A phenylalanine on one helix of the target, a bacterial DUF2267 domain-containing protein, joins nearby leucines and a methionine in a hydrophobic patch bordered by charged residues. A 64-residue minibinder lays two helices across it. Every structure and outcome here is computed, and none is measured.

Target sequence: MSATGLDVFDTTLHKTNAWLKELMEELGLHDRHDAYHALRATLHALRDRLPIEEIAQLGAQLPMLVRGFYYEGWDPTDTPLRDRRPEAFLALVAQEFPSDELIDPEPIARAVFRVLARRVSEGEIEDVKHVLPAGIREFWP

Starting binder: HSSSSSREEFIEELEREFARAAAEQIRNGLFDEEDVELLQEAFREAVKWYLALGDDDDDDDDDQ

Co-folded model of the target and the binder:
């Protein structure tokens, strides 16, 4: 194929920026790196609560760069995690931030879920919410 | 097949193309120069995942 390589990468750069910019606005962040960490941490915690088929279906709707870090570190033999408590989910979100940083993971998760709800098809979001424990489902808009 | 050398060349070409696209968007103000490391890390993770999962899905797509 001789398509220009810039079109594909240009598209994912614009989409990734749009996701990070929305998340920065949702959380009042001024550093794109903080939004990146918030998005990555929440996507990992969400991914690890989903059955394998739903992980793949959600991943297919993420921009290329976002899909890459969504899958980073995934252990398919240990998914989905069994602890249904929302506190355990939020602990996973917090775990990906530096241990010397006090963060509140709930606003982070809620903001990421709002971005997902705007960017991913309504049907896929409903499928994701349907398979989640009720306490975690409550973080969705 | 003995495509590991060809794969490395393909990855290097993708990285060069991505670096050009990222540099252009930094010049356009979409990202700052401080974002270069984040973008490179995100791209490296994307390539690593696709290579680990689905070589077969990518081979016939060059459609054609």
């Amino acid at each position: 194929m001789s398509a220009t390589g810039l079109d594909v990468f240009d598209t994912t750069l614009h989409k990734t920026n749009a996701w990070l910019k929305e998340l920065m606005e949702e959380l009042g962040l001024h550093d794109r790196h903080d939004a990146y960490h918030a998005l990555r941490a929440t996507l990992h915690a969400l991914r690890d609560r989903l059955p394998i088929e739903e992980i793949a279906q959600l991943g297919a709707q993420l921009p290329m760069l976002v899909r890459g870090f969504y899958y980073e570190g995934w252990d398919p033999t240990d998914t989905p995690l069994r602890d249904r408590r929302p506190e355990a989910f939020l602990a996973l979100v917090a775990q990906e931030f530096p241990s010397d940083e006090l963060i509140d993971p709930e606003p982070i998760a809620r903001a990421v879920f709002r971005v997902l709800a705007r960017r991913v098809s309504e049907g896929e979001i409903e499928d994701v919410k349907h398979v989640l424990p009720a306490g975690i489902r409550e973080f969705w808009p | 097949h003995s495509s590991s050398s060809s794969r490395e060349e393909f990855i290097e070409e993708l990285e060069r193309e991505f670096a050009r696209a990222a540099a252009e968007q930094i010049r356009n103000g979409l990202f700052d120069e401080e974002d270069v490391e984040l973008l490179q890390e995100a791209f490296r993770e994307a390539v690593k995942w696709y290579l680990a999962l689905g070589d077969d899905d990518d081979d016939d797509d060059d459609d054609q």

At the start, binder L14, E17, F18 and F43 surround that phenylalanine, target F9, while binder D35 forms a salt bridge with target R32. Below, residues belong to the binder unless assigned to the target.

## Positions 21, 34, 35 and 46

What comes of A to M at position 21, E to Q at 34, D to W at 35 and A to H at 46? The design underperforms badly in silico and has no reliable pose. Removing the acid paired with target R32, or enlarging alanines that face the target, could be responsible.

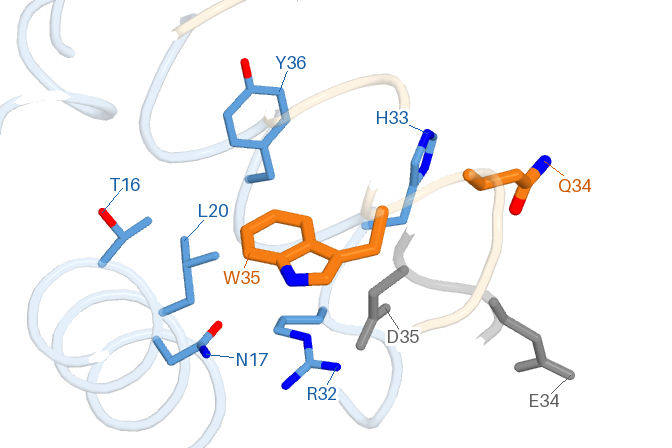
D to W at 35 and E to Q at 34 near target R32, H33 and Y36, with old side chains gray, new ones orange and target residues blue. The close-ups each come from a single predicted structure, whose polar contacts are dashed; the text follows the consensus of the predictions, so the two can differ.

## Position 24

How does E to R at position 24 fare? It is computed to be favorable. E24 makes no lasting contact, whereas R24 forms a salt bridge with target D10, and Q25 gains a hydrogen bond to target H14. A positive charge probably suits this acidic edge. This design becomes the incumbent.

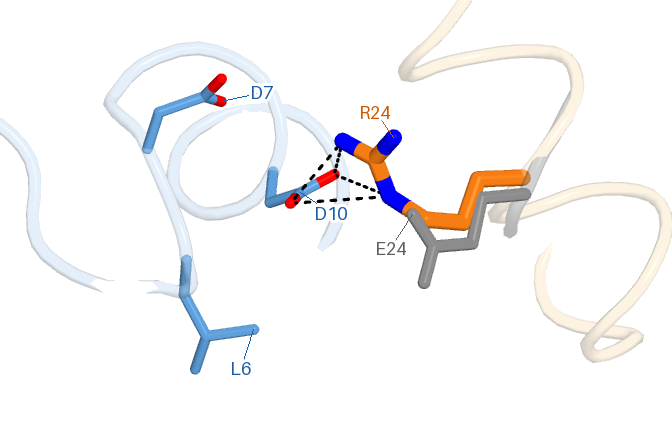
E to R at 24 beside target D7 and D10.

## Positions 31 and 38

What about F to W at position 31 with L to I at 38? The pair outperforms the incumbent in silico and is kept. The pose shifts, and W31 lies against target L13 and L65 while hydrogen bonding to target N17, which a phenylalanine side chain cannot do. Position 38 trades target H33 for F69 and retains target Y36. Neither substitution can be credited alone.

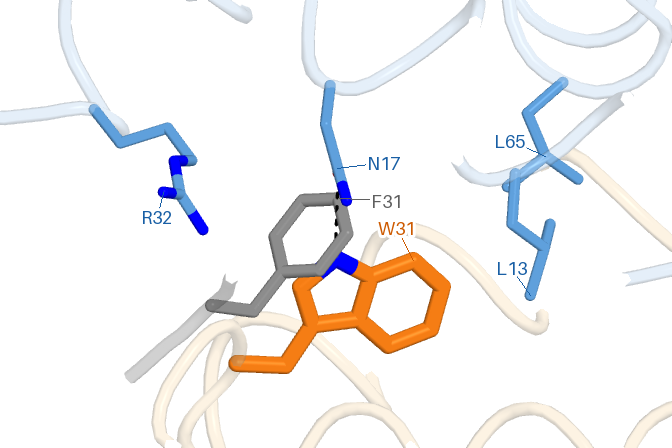
F to W at 31 among target L13, N17, R32 and L65.

## Position 25

Does Q to H at position 25 matter? It comes out about even in silico and is not adopted. The hydrogen bond from this position moves from target N17 to D10, and the ring meets target H14. Losses elsewhere, including the bond from W31 to target N17, may offset the gains.

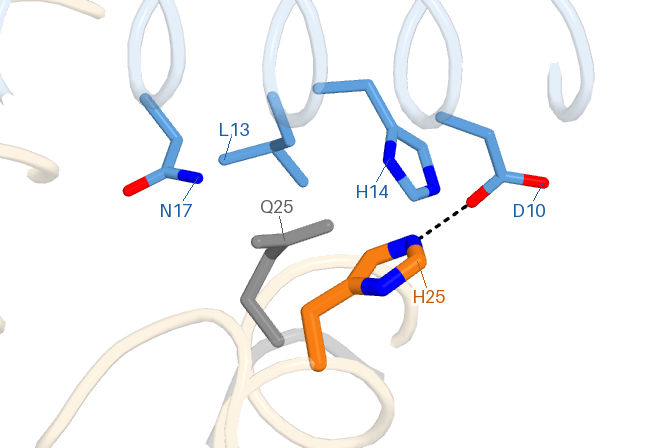
Q to H at 25 with target D10, L13, H14 and N17.

## Position 22

What follows from A to D at position 22? The substitution is computed to be strongly unfavorable. A22 grazes target L13, and with aspartate the binder cannot be placed with confidence. A charge beside that leucine probably sheds water without finding a partner.

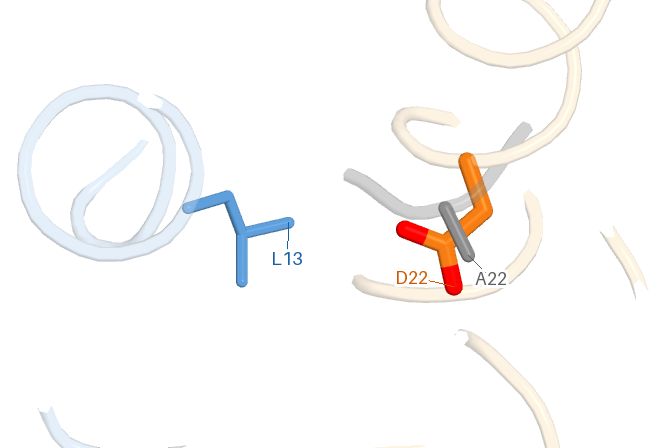
A to D at 22 near target L13, with the variant laid onto the earlier pose.

## Positions 24, 30, 31 and 41

What happens with R to E at position 24, L to E at 30, W to F at 31 and E to K at 41? In silico, the design underperforms by a wide margin. Position 24 loses its salt bridges to target D7 and D10, and position 31 its hydrogen bond to target N17. E30 preserves a backbone bond to target R32, and K41 pairs with target E72. Undoing earlier substitutions plausibly outweighs that new pairing.

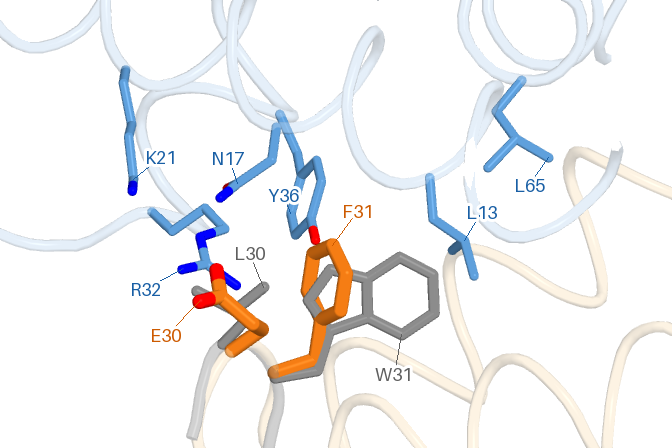
W to F at 31 and L to E at 30 near target L13, N17 and R32.

## Position 43

Where does F to L at position 43 leave the design? It underperforms the incumbent heavily in silico. F43 spans target F9 and M64, while leucine keeps only the former, and Q25 and W31 lose their bonds to target N17. In this background, the smaller side chain may unsettle the wider interface.

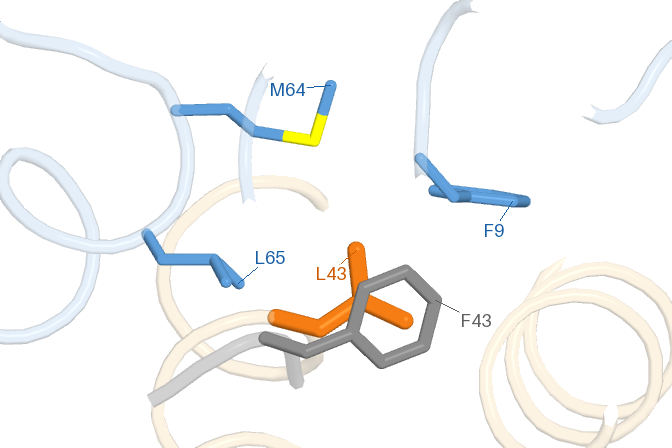
F to L at 43 with target F9, M64 and L65.

## Positions 17, 25, 39 and 43

How do E to Q at position 17, Q to S at 25, L to A at 39 and F to V at 43 fare together? They are computed to be highly unfavorable, and no dependable pose emerges. In the incumbent, Q25 reaches target L13 and N17, L39 meets target Y36, L65 and F69, and F43 covers target F9 and M64. Shortening them together probably hollows out the interface.

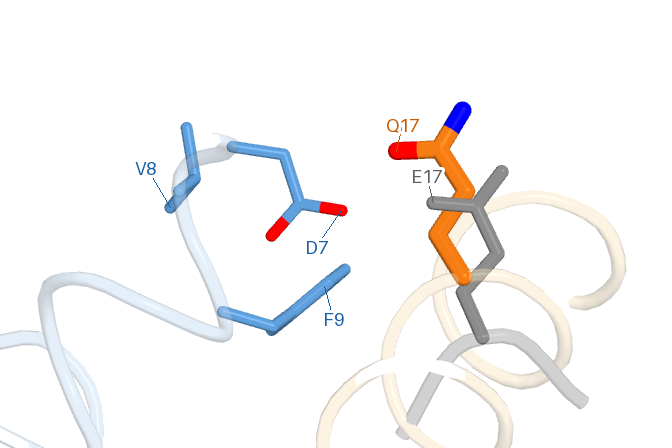
E to Q at 17 beside target D7, V8 and F9.

## Position 14

What does L to F at position 14 do? It underperforms severely in silico. L14 rests against target F9, but the variant finds no settled placement. Both side chains are hydrophobic, so the ring's size or rigidity is the likelier problem.

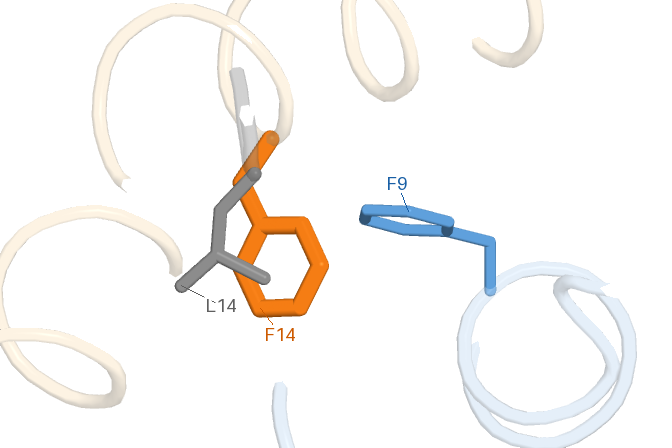
L to F at 14 beside target F9.

## Positions 17, 22, 35 and 38

What results from E to P at position 17, A to M at 22, D to E at 35 and I to A at 38? The combination is computed to be very unfavorable. M22 meets target L13 and E35 still pairs with target R32, but the hydrogen bond to target Y36 disappears and A38 hardly reaches target Y36 or F69. P17 contacts target L6 and F9, yet may distort the binder's first helix.

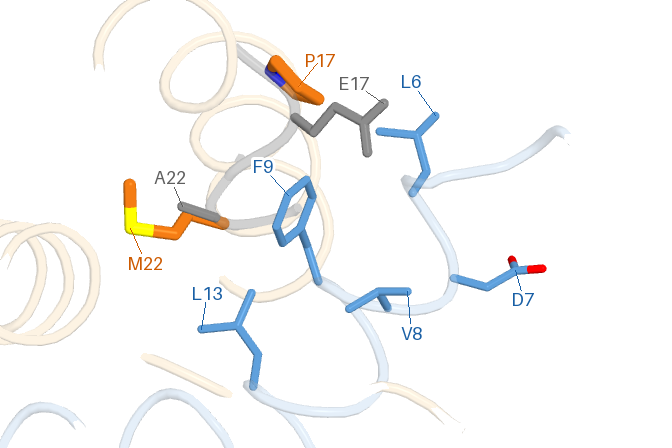
E to P at 17 and A to M at 22 near target L6, F9 and L13.

## Position 21

How does A to L at position 21 compare? It underperforms sharply in silico, leaving the pose uncertain. A21 sits just within reach of target F9, D10 and L13. There may be little room here, which also fits the earlier design containing M21.

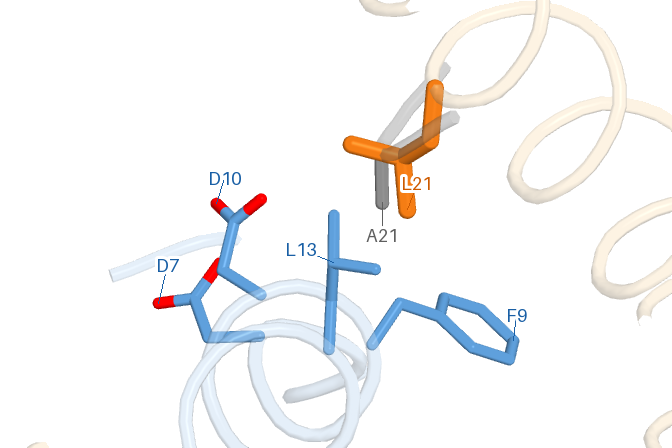
A to L at 21 facing target F9, D10 and L13.

## Position 49

What is the effect of W to L at position 49? The computed effect is strongly unfavorable, with no trustworthy pose. W49 lies against target Y71 and W74, and leucine probably lacks the broad, flat surface to cover those rings.

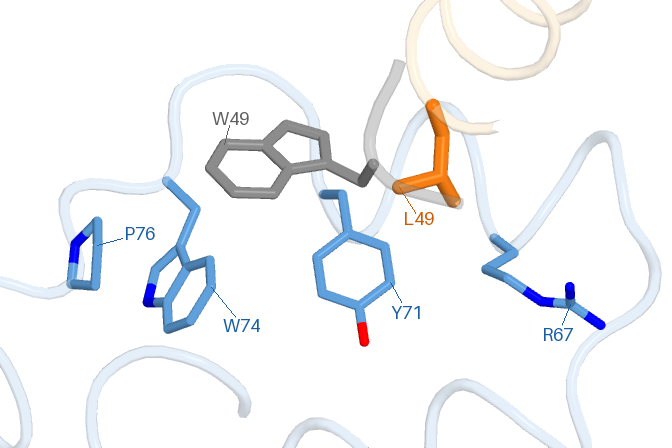
W to L at 49 near target Y71, W74 and P76.

## Position 35

And D to I at position 35? This design greatly underperforms in silico and cannot be positioned reliably. Isoleucine can reproduce neither the salt bridge from D35 to target R32 nor its hydrogen bond to target Y36, suggesting that this spot calls for a polar partner.

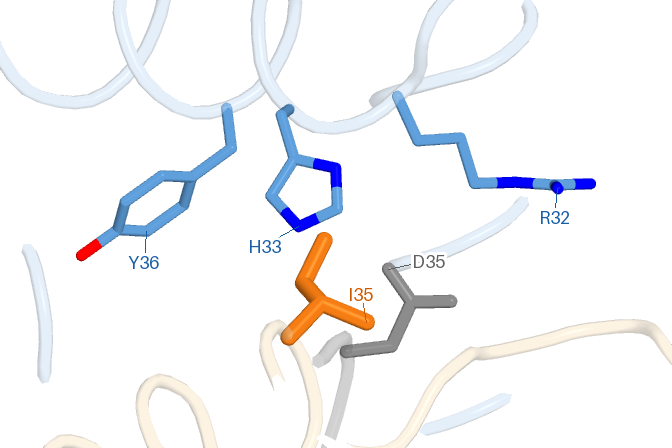
D to I at 35 with target R32, H33 and Y36.

## Position 22 again

What does A to L at position 22 bring? It outperforms in silico, giving a new incumbent. Leucine settles against target L13, which alanine only brushes, and F18 regains contact there too. Better hydrophobic cover apparently outweighs the hydrogen bonds that Q25 and W31 lose to target N17. That reading fits the aspartate result, while M22 came with other substitutions that could mask a benefit.

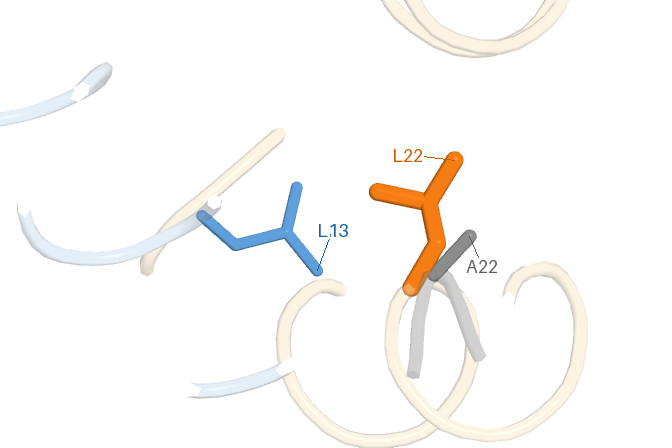
A to L at 22 beside target L13.

## Position 41

Does E to R at position 41 change the picture? It is computed to be roughly neutral, so the incumbent stays. E41 scarcely meets target E72, whereas R41 forms a salt bridge with it and hydrogen bonds to target Y36. D35 meanwhile swaps target Y36 for H33, so the polar contacts may be more rearranged than improved.

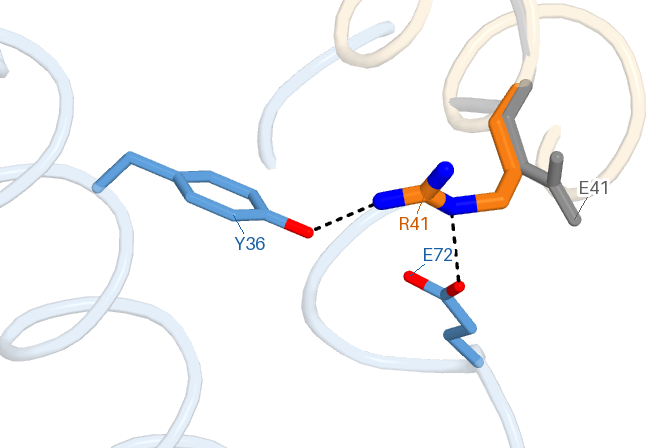
E to R at 41 with target Y36 and E72.

## Positions 25, 30, 43 and 45

What of Q to H at position 25, L to E at 30, F to L at 43 and E to T at 45? Together they outperform the incumbent in silico, and all are carried forward. H25 hydrogen bonds to target D10 and adds contact with target H14, E30 preserves the loop's backbone bonds, and W49 extends to target P76. T45 keeps the contacts of E45 while removing a negative charge beside target E72, which may help. L43 only skims the patch that F43 covers, and the contacts do not explain why it is tolerated now.

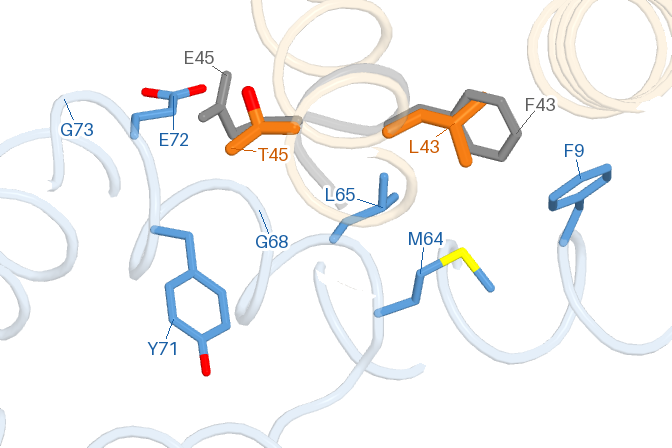
E to T at 45 and F to L at 43 near target F9, M64, Y71 and E72.

## Positions 22, 24, 38 and 42

How does the design respond to L to Y at position 22, R to M at 24, I to A at 38 and A to V at 42? It underperforms drastically in silico, with no convincing pose. M24 cannot form the salt bridge to target D10, and A38 offers less surface to target Y36 and F69. Valine may also crowd the spot where A42 meets target L65, G68 and F69, though no single cause is isolated.

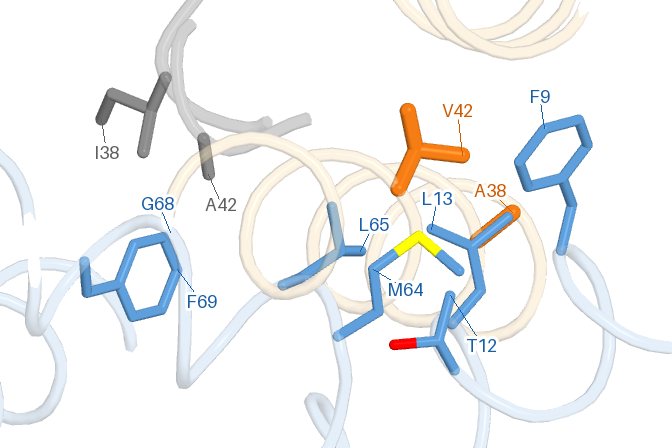
A to V at 42 and I to A at 38 near target L65, G68 and F69, with the variant laid onto the earlier pose.

## What does this target want?

The best design carries L22, R24, H25, E30, W31, I38, L43 and T45. It far outperforms the start in silico, and its interface is predicted with confidence.

Final binder: HSSSSSREEFIEELEREFARALARHIRNGEWDEEDVEILQEALRTAVKWYLALGDDDDDDDDDQ

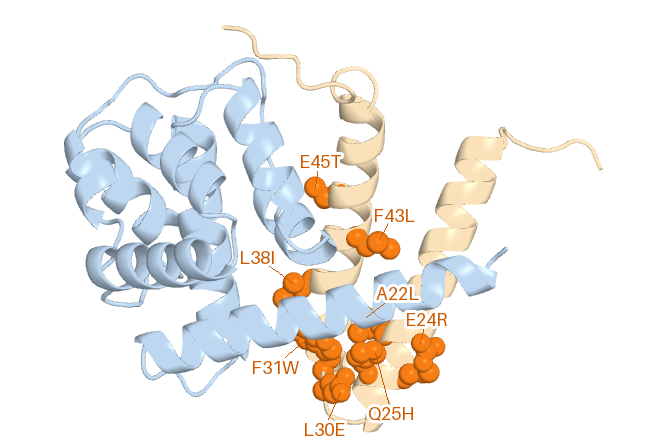
The final complex, with the target pale blue, the binder pale orange and side chains that differ from the start as orange spheres.

The predictions favor a hydrophobic center of well-matched sizes: L14 and F18 against target F9, leucine at 22 near target L13, and I38, L39 and A42 around target F69. They favor tryptophan at 49 against target Y71 and W74. Tryptophan also appears to suit loop position 31, beside target L13 and N17, though it is never tested alone.

At the rim, they favor complementary charges, with arginine at 24 for target D10 and aspartate at 35 for target R32. A neutral residue at 45 beside target E72 may help, but an added salt bridge from 41 brings no clear gain.

They disfavor an acid at 22, extra bulk at 14 or 21, a hydrophobic residue at 35, and trimming several central side chains at once. Position 43 depends on context: leucine there is computed to be costly alone, yet belongs to the best combination.